Interviewer: The target is the DNA/RNA-binding protein Alba from Thermoplasma volcanium: MAEENIIFVGKKPTMNYVLAVVTQFNNNANKIIIKARGKTISKAVDVAEITRHKFIPDAKYEEIRLDTETLQGERGSSNVSSIEITLSR

The starting design is an antibody Fv: VH: QVQLVQSGAEVKKPGASVKVSCKAFGYTSLRYLIHWVRQAPGQGLEWVGWILMLPGRTRYAQKFQGRVTMTRDTSISTAYMELSRLRSDDTAVYYCARAPLESHDTMDSWGQGTMVTVSS VL: DIQMTQSPSSVSASVGDRVTIACQASQYISDELNWYQQRPGKAPQLLIYKASSLQSGVPSRFSGSGSGTDFTLTINSLQPEDFATYYCQQGKDVPLTFGGGTKLEIK

A model of the two together, with the target as the first chain:
Amino acid sequence: MAEENIIFVGKKPTMNYVLAVVTQFNNNANKIIIKARGKTISKAVDVAEITRHKFIPDAKYEEIRLDTETLQGERGSSNVSSIEITLSR
Amino acid sequence: QVQLVQSGAEVKKPGASVKVSCKAFGYTSLRYLIHWVRQAPGQGLEWVGWILMLPGRTRYAQKFQGRVTMTRDTSISTAYMELSRLRSDDTAVYYCARAPLESHDTMDSWGQGTMVTVSS
Amino acid sequence: DIQMTQSPSSVSASVGDRVTIACQASQYISDELNWYQQRPGKAPQLLIYKASSLQSGVPSRFSGSGSGTDFTLTINSLQPEDFATYYCQQGKDVPLTFGGGTKLEIK
């Protein structure tokens, strides 16, 4: 099975992303990166916290990166906040 | 109509193991946990642990760590709890209970219970 | 571990009475508290989740309140079928823990 280390948080319910992260750890991943932009940043934090506290208690925050990404659209560029949360065990 | 049906009563001697099954009916997905909770005669409720039906991840109460194993067979929507090195104070009714993934600590459906009696 | 203390351990009341059962957590659990009813010889059944939300199919005479560490279950206008033991359960941290139970006896 190909190992995926990155989960992009979007419009689905929070627990869908929690389940995806838990499944990756159950498939012997040692490190998972949870990524989000804009309004889904709070959901990404929820995903990481629920995973760590409820499902994978030995998971630790390895790194949290906050940045600005420039998005290109038909009306020009705009800036959006982004987060990358790295959980390791 | 959702329902959890457990295997029948067991009588065991100290030192043996017991495996209790819990079959789920009427659920359209596997996006839930099965909790196991026991109740000694005349006593209250004690949480043993849970299993997440997908992907099969478990968590156990520390007092049972090393003696309990929870498994499941997703093809027949069945969860199992095996308790080893039985002793008399393991005598209890063992319940399975479902929690939806979105409310993972809320046991909204319960099996009928399985009496496990440990006697010499 | 979070200890859950219920009071009283038993109560005797008449049909039509209002009964209040208290549950106290040893640590702050926000609203992550559930209430269960267990009739004699039967499995527990969920009554209240998230402190105050009524489970589908549960009569409106049952209500829950509280947040933080102090919670109550209230039964208005007690009915004969309410003879049971009631348990609170915290969902904040593993291990999940239950109160010691409150046995409600109908006079």

Where do they meet?

Designer: Every structure and binding outcome here comes from a predictive model, with nothing measured. Numbering runs sequentially along each chain.

The site is mostly helical. Target M15, L19, V22 and F55 offer a nonpolar surface to CDR-H2 and CDR-H3. Beside it, target K54 forms salt bridges with heavy-chain D105 and light-chain E32, and hydrogen bonds with the backbone of light-chain G91 and K92. The starting design is our reference until a variant outranks it.

Interviewer: What happens with heavy-chain R59Y, in CDR-H2?

Designer: Predicted affinity decreases, so arginine stays. It hydrogen bonds to the backbone of target H53 and K54 and rests against P57. Tyrosine keeps only the P57 contact. Light-chain V94 gains contacts nearby, but these apparently cannot replace the arginine's bonds and another lost between light-chain K92 and target K54.

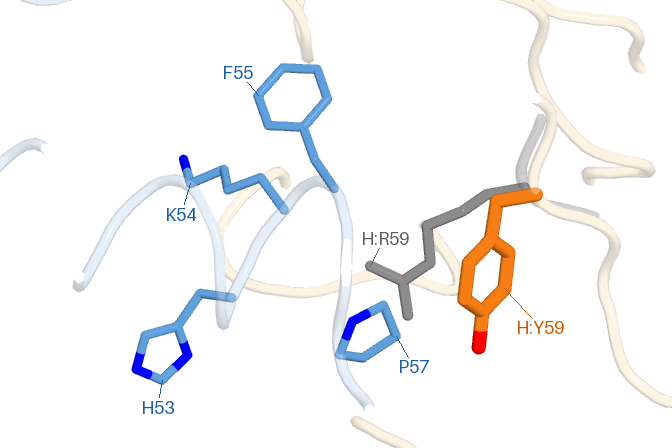
Heavy-chain R59Y near target H53, K54, F55 and P57, with the old side chain gray, the new one orange and target residues blue. Dashes in these pictures mark polar contacts in a single prediction; the description keeps to bonds found in a majority of the models.

Interviewer: And heavy-chain P55Q, in the same loop?

Designer: Predicted affinity is about the same, and the reference stands. Proline touches target V22, T23 and N26, with a backbone hydrogen bond to N26. Glutamine instead contacts target L19 and T23, hydrogen bonding to both. It looks like an even trade.

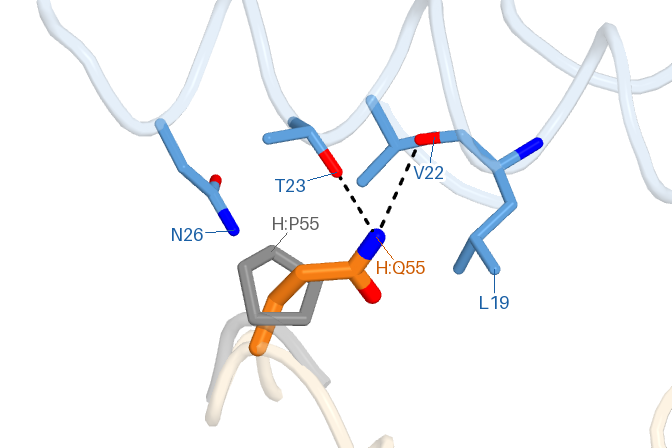
Heavy-chain P55Q beside target L19, V22, T23 and N26.

Interviewer: What about heavy-chain L52F?

Designer: Predicted affinity decreases sharply, and the substitution is dropped. This CDR-H2 leucine lies against target L19 and F55. A rigid ring may be too bulky there, but the variant cannot be placed reliably on the target, so there are no new contacts to test that idea.

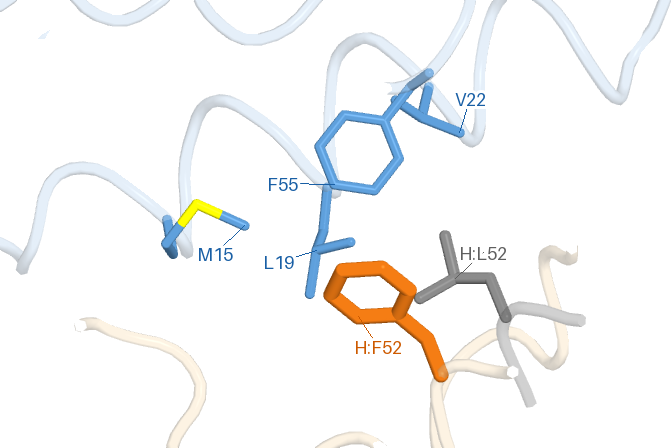
Heavy-chain L52F with target M15, L19, V22 and F55.

Interviewer: How does heavy-chain L101F, in CDR-H3, fare?

Designer: It increases predicted affinity and becomes the reference. Leucine contacts target M15 and L19, while phenylalanine also reaches V18 and F55. The broader ring plausibly covers more of this nonpolar patch. Elsewhere, heavy-chain R31 settles against target L19, and heavy-chain R57 leaves target V22.

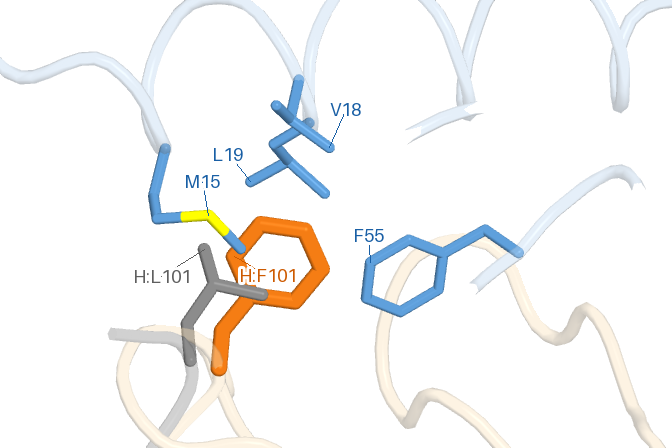
Heavy-chain L101F among target M15, V18, L19 and F55.

Interviewer: What does light-chain V94Y do?

Designer: Predicted affinity increases, and the tyrosine is carried forward. Valine at this CDR-L3 position has no lasting contact with Alba, whereas tyrosine lies against target K54. A ring can cover the hydrocarbon stretch of a lysine, which may outweigh the loss of that lysine's salt bridge with light-chain E32.

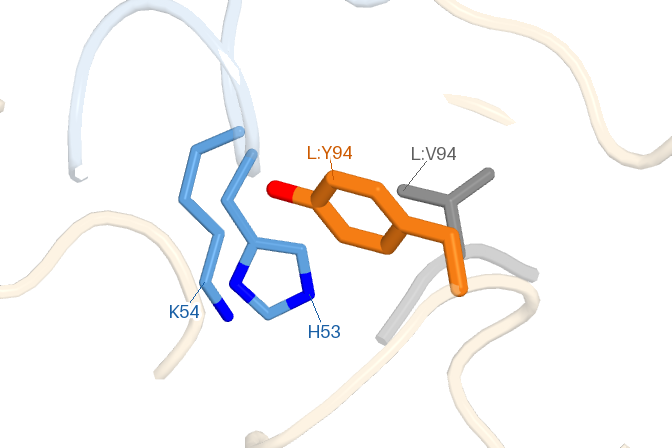
Light-chain V94Y next to target H53 and K54.

Interviewer: And heavy-chain R31I, in CDR-H1?

Designer: This trial decreases predicted affinity, so the reference keeps arginine. Both side chains touch target L19, but isoleucine gives up the positive charge and the hydrogen bond to target N16. A salt bridge that the reference makes between heavy-chain R57 and target D58 also goes. Nonpolar contact alone seems insufficient here.

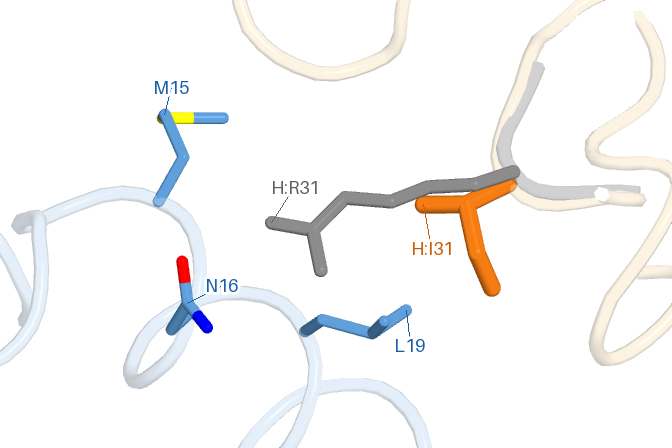
Heavy-chain R31I near target M15, N16 and L19.

Interviewer: What comes of heavy-chain F101L, which restores the leucine?

Designer: Predicted affinity hardly moves, and phenylalanine is retained. Leucine loses target V18 and F55, while heavy-chain R57 picks up target V22 and heavy-chain H104 picks up target M15. Those shifts may compensate. With light-chain Y94 present, the ring's earlier advantage is not evident, so it may depend on context.

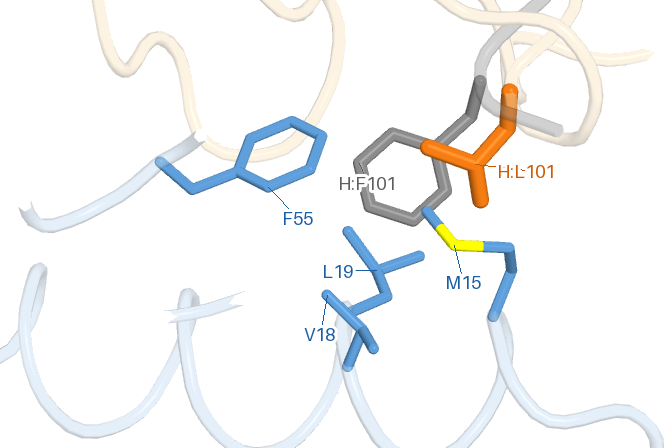
Heavy-chain F101L with target M15, V18, L19 and F55.

Interviewer: How about heavy-chain H104F, also in CDR-H3?

Designer: There is a decrease in predicted affinity, and histidine stays. It contacts target K54 and F55, but phenylalanine keeps only K54. Heavy-chain R59 also loses both hydrogen bonds to the target backbone. That disturbance may cost more than light-chain E32 and Y94 recover through added polar contacts with target K54.

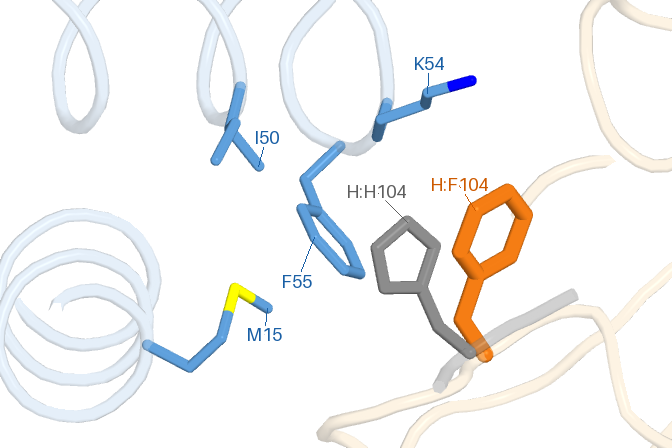
Heavy-chain H104F beside target M15, I50, K54 and F55.

Interviewer: What is the effect of light-chain G91Q?

Designer: Predicted affinity holds roughly level, leaving the reference as it is. Either residue bonds to target K54 through its backbone, which probably explains why the side chain matters little. Neighboring light-chain K92 loses its own bond to that lysine without evident cost.

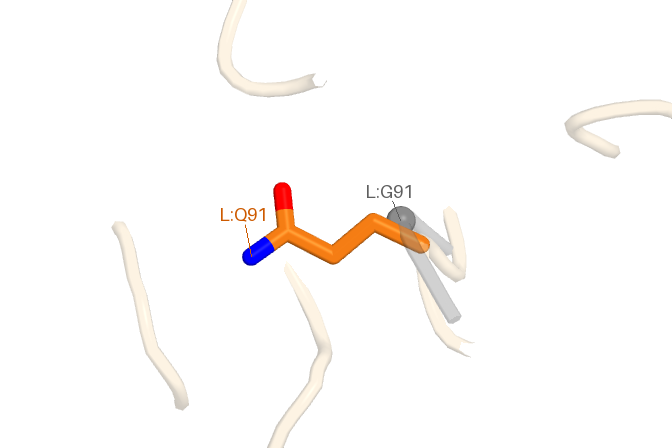
Light-chain G91Q, with no target residue close enough to be drawn.

Interviewer: And heavy-chain R57L, in CDR-H2?

Designer: Predicted affinity increases, making this the new reference. Arginine hydrogen bonds to the backbone of target F55, touches I56 and pairs with D58, but it also sits near the positive charge of target R89. Leucine simply nestles against target F55 and I56. Relief from repulsion, together with nonpolar contact, may outweigh the lost polar bonds, even though heavy-chain L52 slips off target F55.

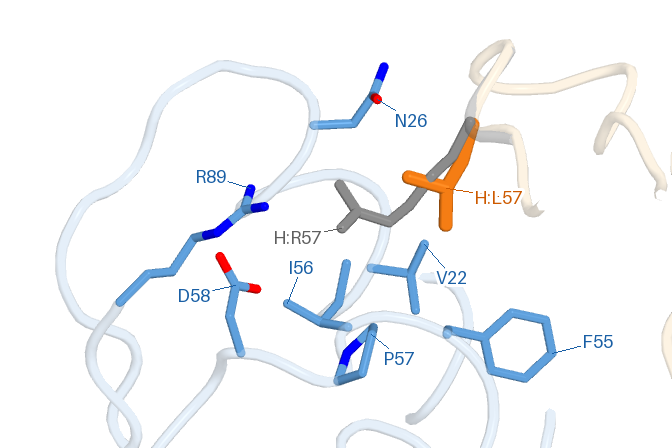
Heavy-chain R57L with target residues including F55, I56, D58 and R89.

Interviewer: What happens with heavy-chain H104Y?

Designer: It leaves predicted affinity essentially unchanged and is not adopted. Tyrosine keeps histidine's contacts with target K54 and F55 and adds M15 and I50, while heavy-chain E102 loses target M15. Given the phenylalanine result, a ring with a polar group may suit this position, though extra reach brings no clear gain.

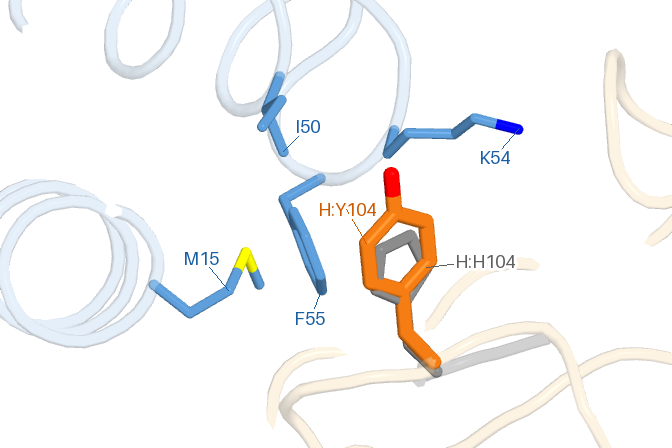
Heavy-chain H104Y among target M15, I50, K54 and F55.

Interviewer: How does heavy-chain R31H compare?

Designer: Predicted affinity decreases, and arginine remains. Histidine holds on to target L19 but loses the hydrogen bond to N16, and a new bond from light-chain D93 to target H53 apparently does not compensate. Histidine is shorter than arginine and mostly uncharged, and either difference could matter.

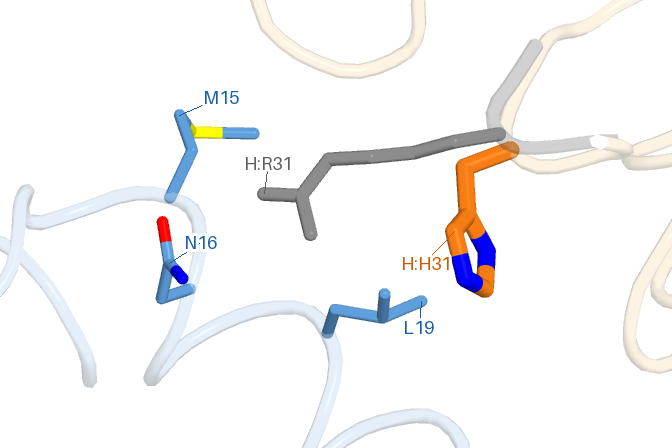
Heavy-chain R31H beside target M15, N16 and L19.

Interviewer: And heavy-chain R31K?

Designer: There is no appreciable change in predicted affinity, so the reference stands. Lysine also touches target L19 and lacks the bond to N16. Losing that bond therefore seems unlikely to explain the isoleucine and histidine results alone. A long, positively charged side chain is the likelier preference, although the contacts reveal no acidic partner.

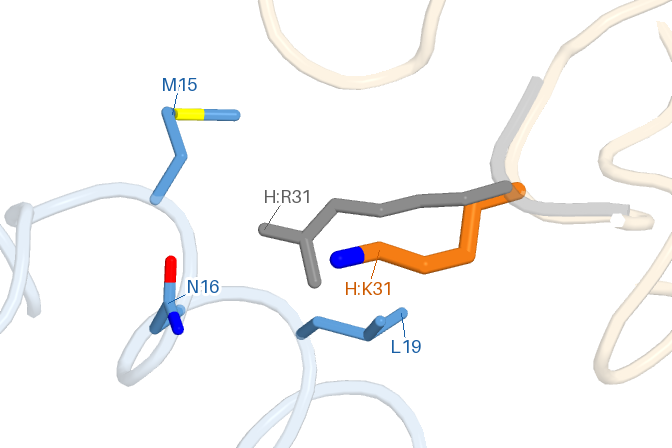
Heavy-chain R31K with target M15, N16 and L19.

Interviewer: What about light-chain K92Q, in CDR-L3?

Designer: Predicted affinity stays much the same, and lysine is kept. In the reference, its backbone bonds to target H53 and K54. Glutamine preserves the K54 bond, while light-chain D93 gains one to target H53. This position appears to work mainly through its backbone.

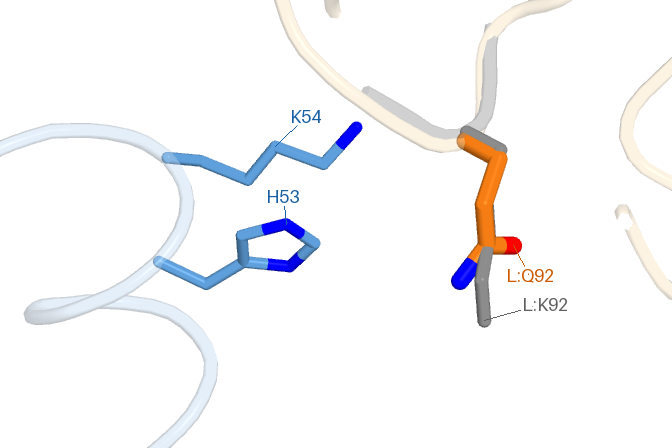
Light-chain K92Q near target H53 and K54.

Interviewer: What does heavy-chain P55L do?

Designer: It brings an increase in predicted affinity and joins the reference. Proline at this stage contacts only target N26. Leucine keeps that contact and its backbone hydrogen bond, and extends over target V22 and T23. Heavy-chain L54 also meets target L19, and heavy-chain H104 meets target M15. Glutamine gave no gain in an earlier background, so the benefit plausibly comes from nonpolar reach that preserves the hold on target N26.

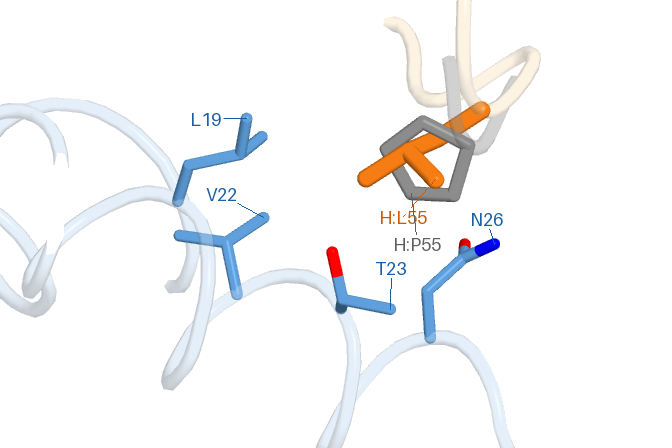
Heavy-chain P55L beside target L19, V22, T23 and N26.

Interviewer: Which design ranks best overall?

Designer: The one carrying heavy-chain P55L/R57L/L101F and light-chain V94Y. Its predicted affinity is far above that of the start, and its interface is modelled with confidence. Its sequence is: VH: QVQLVQSGAEVKKPGASVKVSCKAFGYTSLRYLIHWVRQAPGQGLEWVGWILMLLGLTRYAQKFQGRVTMTRDTSISTAYMELSRLRSDDTAVYYCARAPFESHDTMDSWGQGTMVTVSS VL: DIQMTQSPSSVSASVGDRVTIACQASQYISDELNWYQQRPGKAPQLLIYKASSLQSGVPSRFSGSGSGTDFTLTINSLQPEDFATYYCQQGKDYPLTFGGGTKLEIK

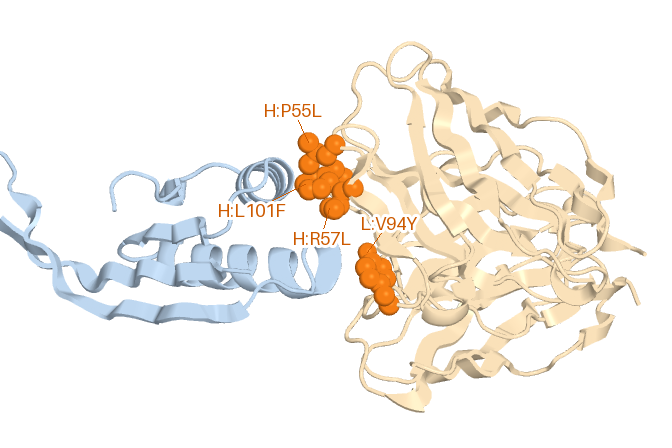
The whole final complex, with the target pale blue, the binder pale orange and side chains that differ from the start as orange spheres.

Interviewer: So what does this target want from a binder?

Designer: The predictions favor nonpolar cover over target M15, V18, L19, V22 and F55. Leucines suit heavy-chain 52, 55 and 57. Phenylalanine suits heavy-chain 101, though leucine does about as well once light-chain Y94 is present.

Around target K54, they favor tyrosine at light-chain 94, arginine at heavy-chain 59 to bond with the target backbone, and histidine or tyrosine at heavy-chain 104. Heavy-chain D105 supplies a salt bridge there and heavy-chain W50 rests on target F55, but neither is varied. Light-chain 91 and 92 contribute backbone bonds, and each tolerates glutamine. Near target L19, heavy-chain 31 does best with arginine or lysine.

The predictions argue most strongly against phenylalanine at heavy-chain 52. They also disfavor tyrosine at heavy-chain 59, phenylalanine at heavy-chain 104, isoleucine or histidine at heavy-chain 31, and arginine at heavy-chain 57, close to target R89.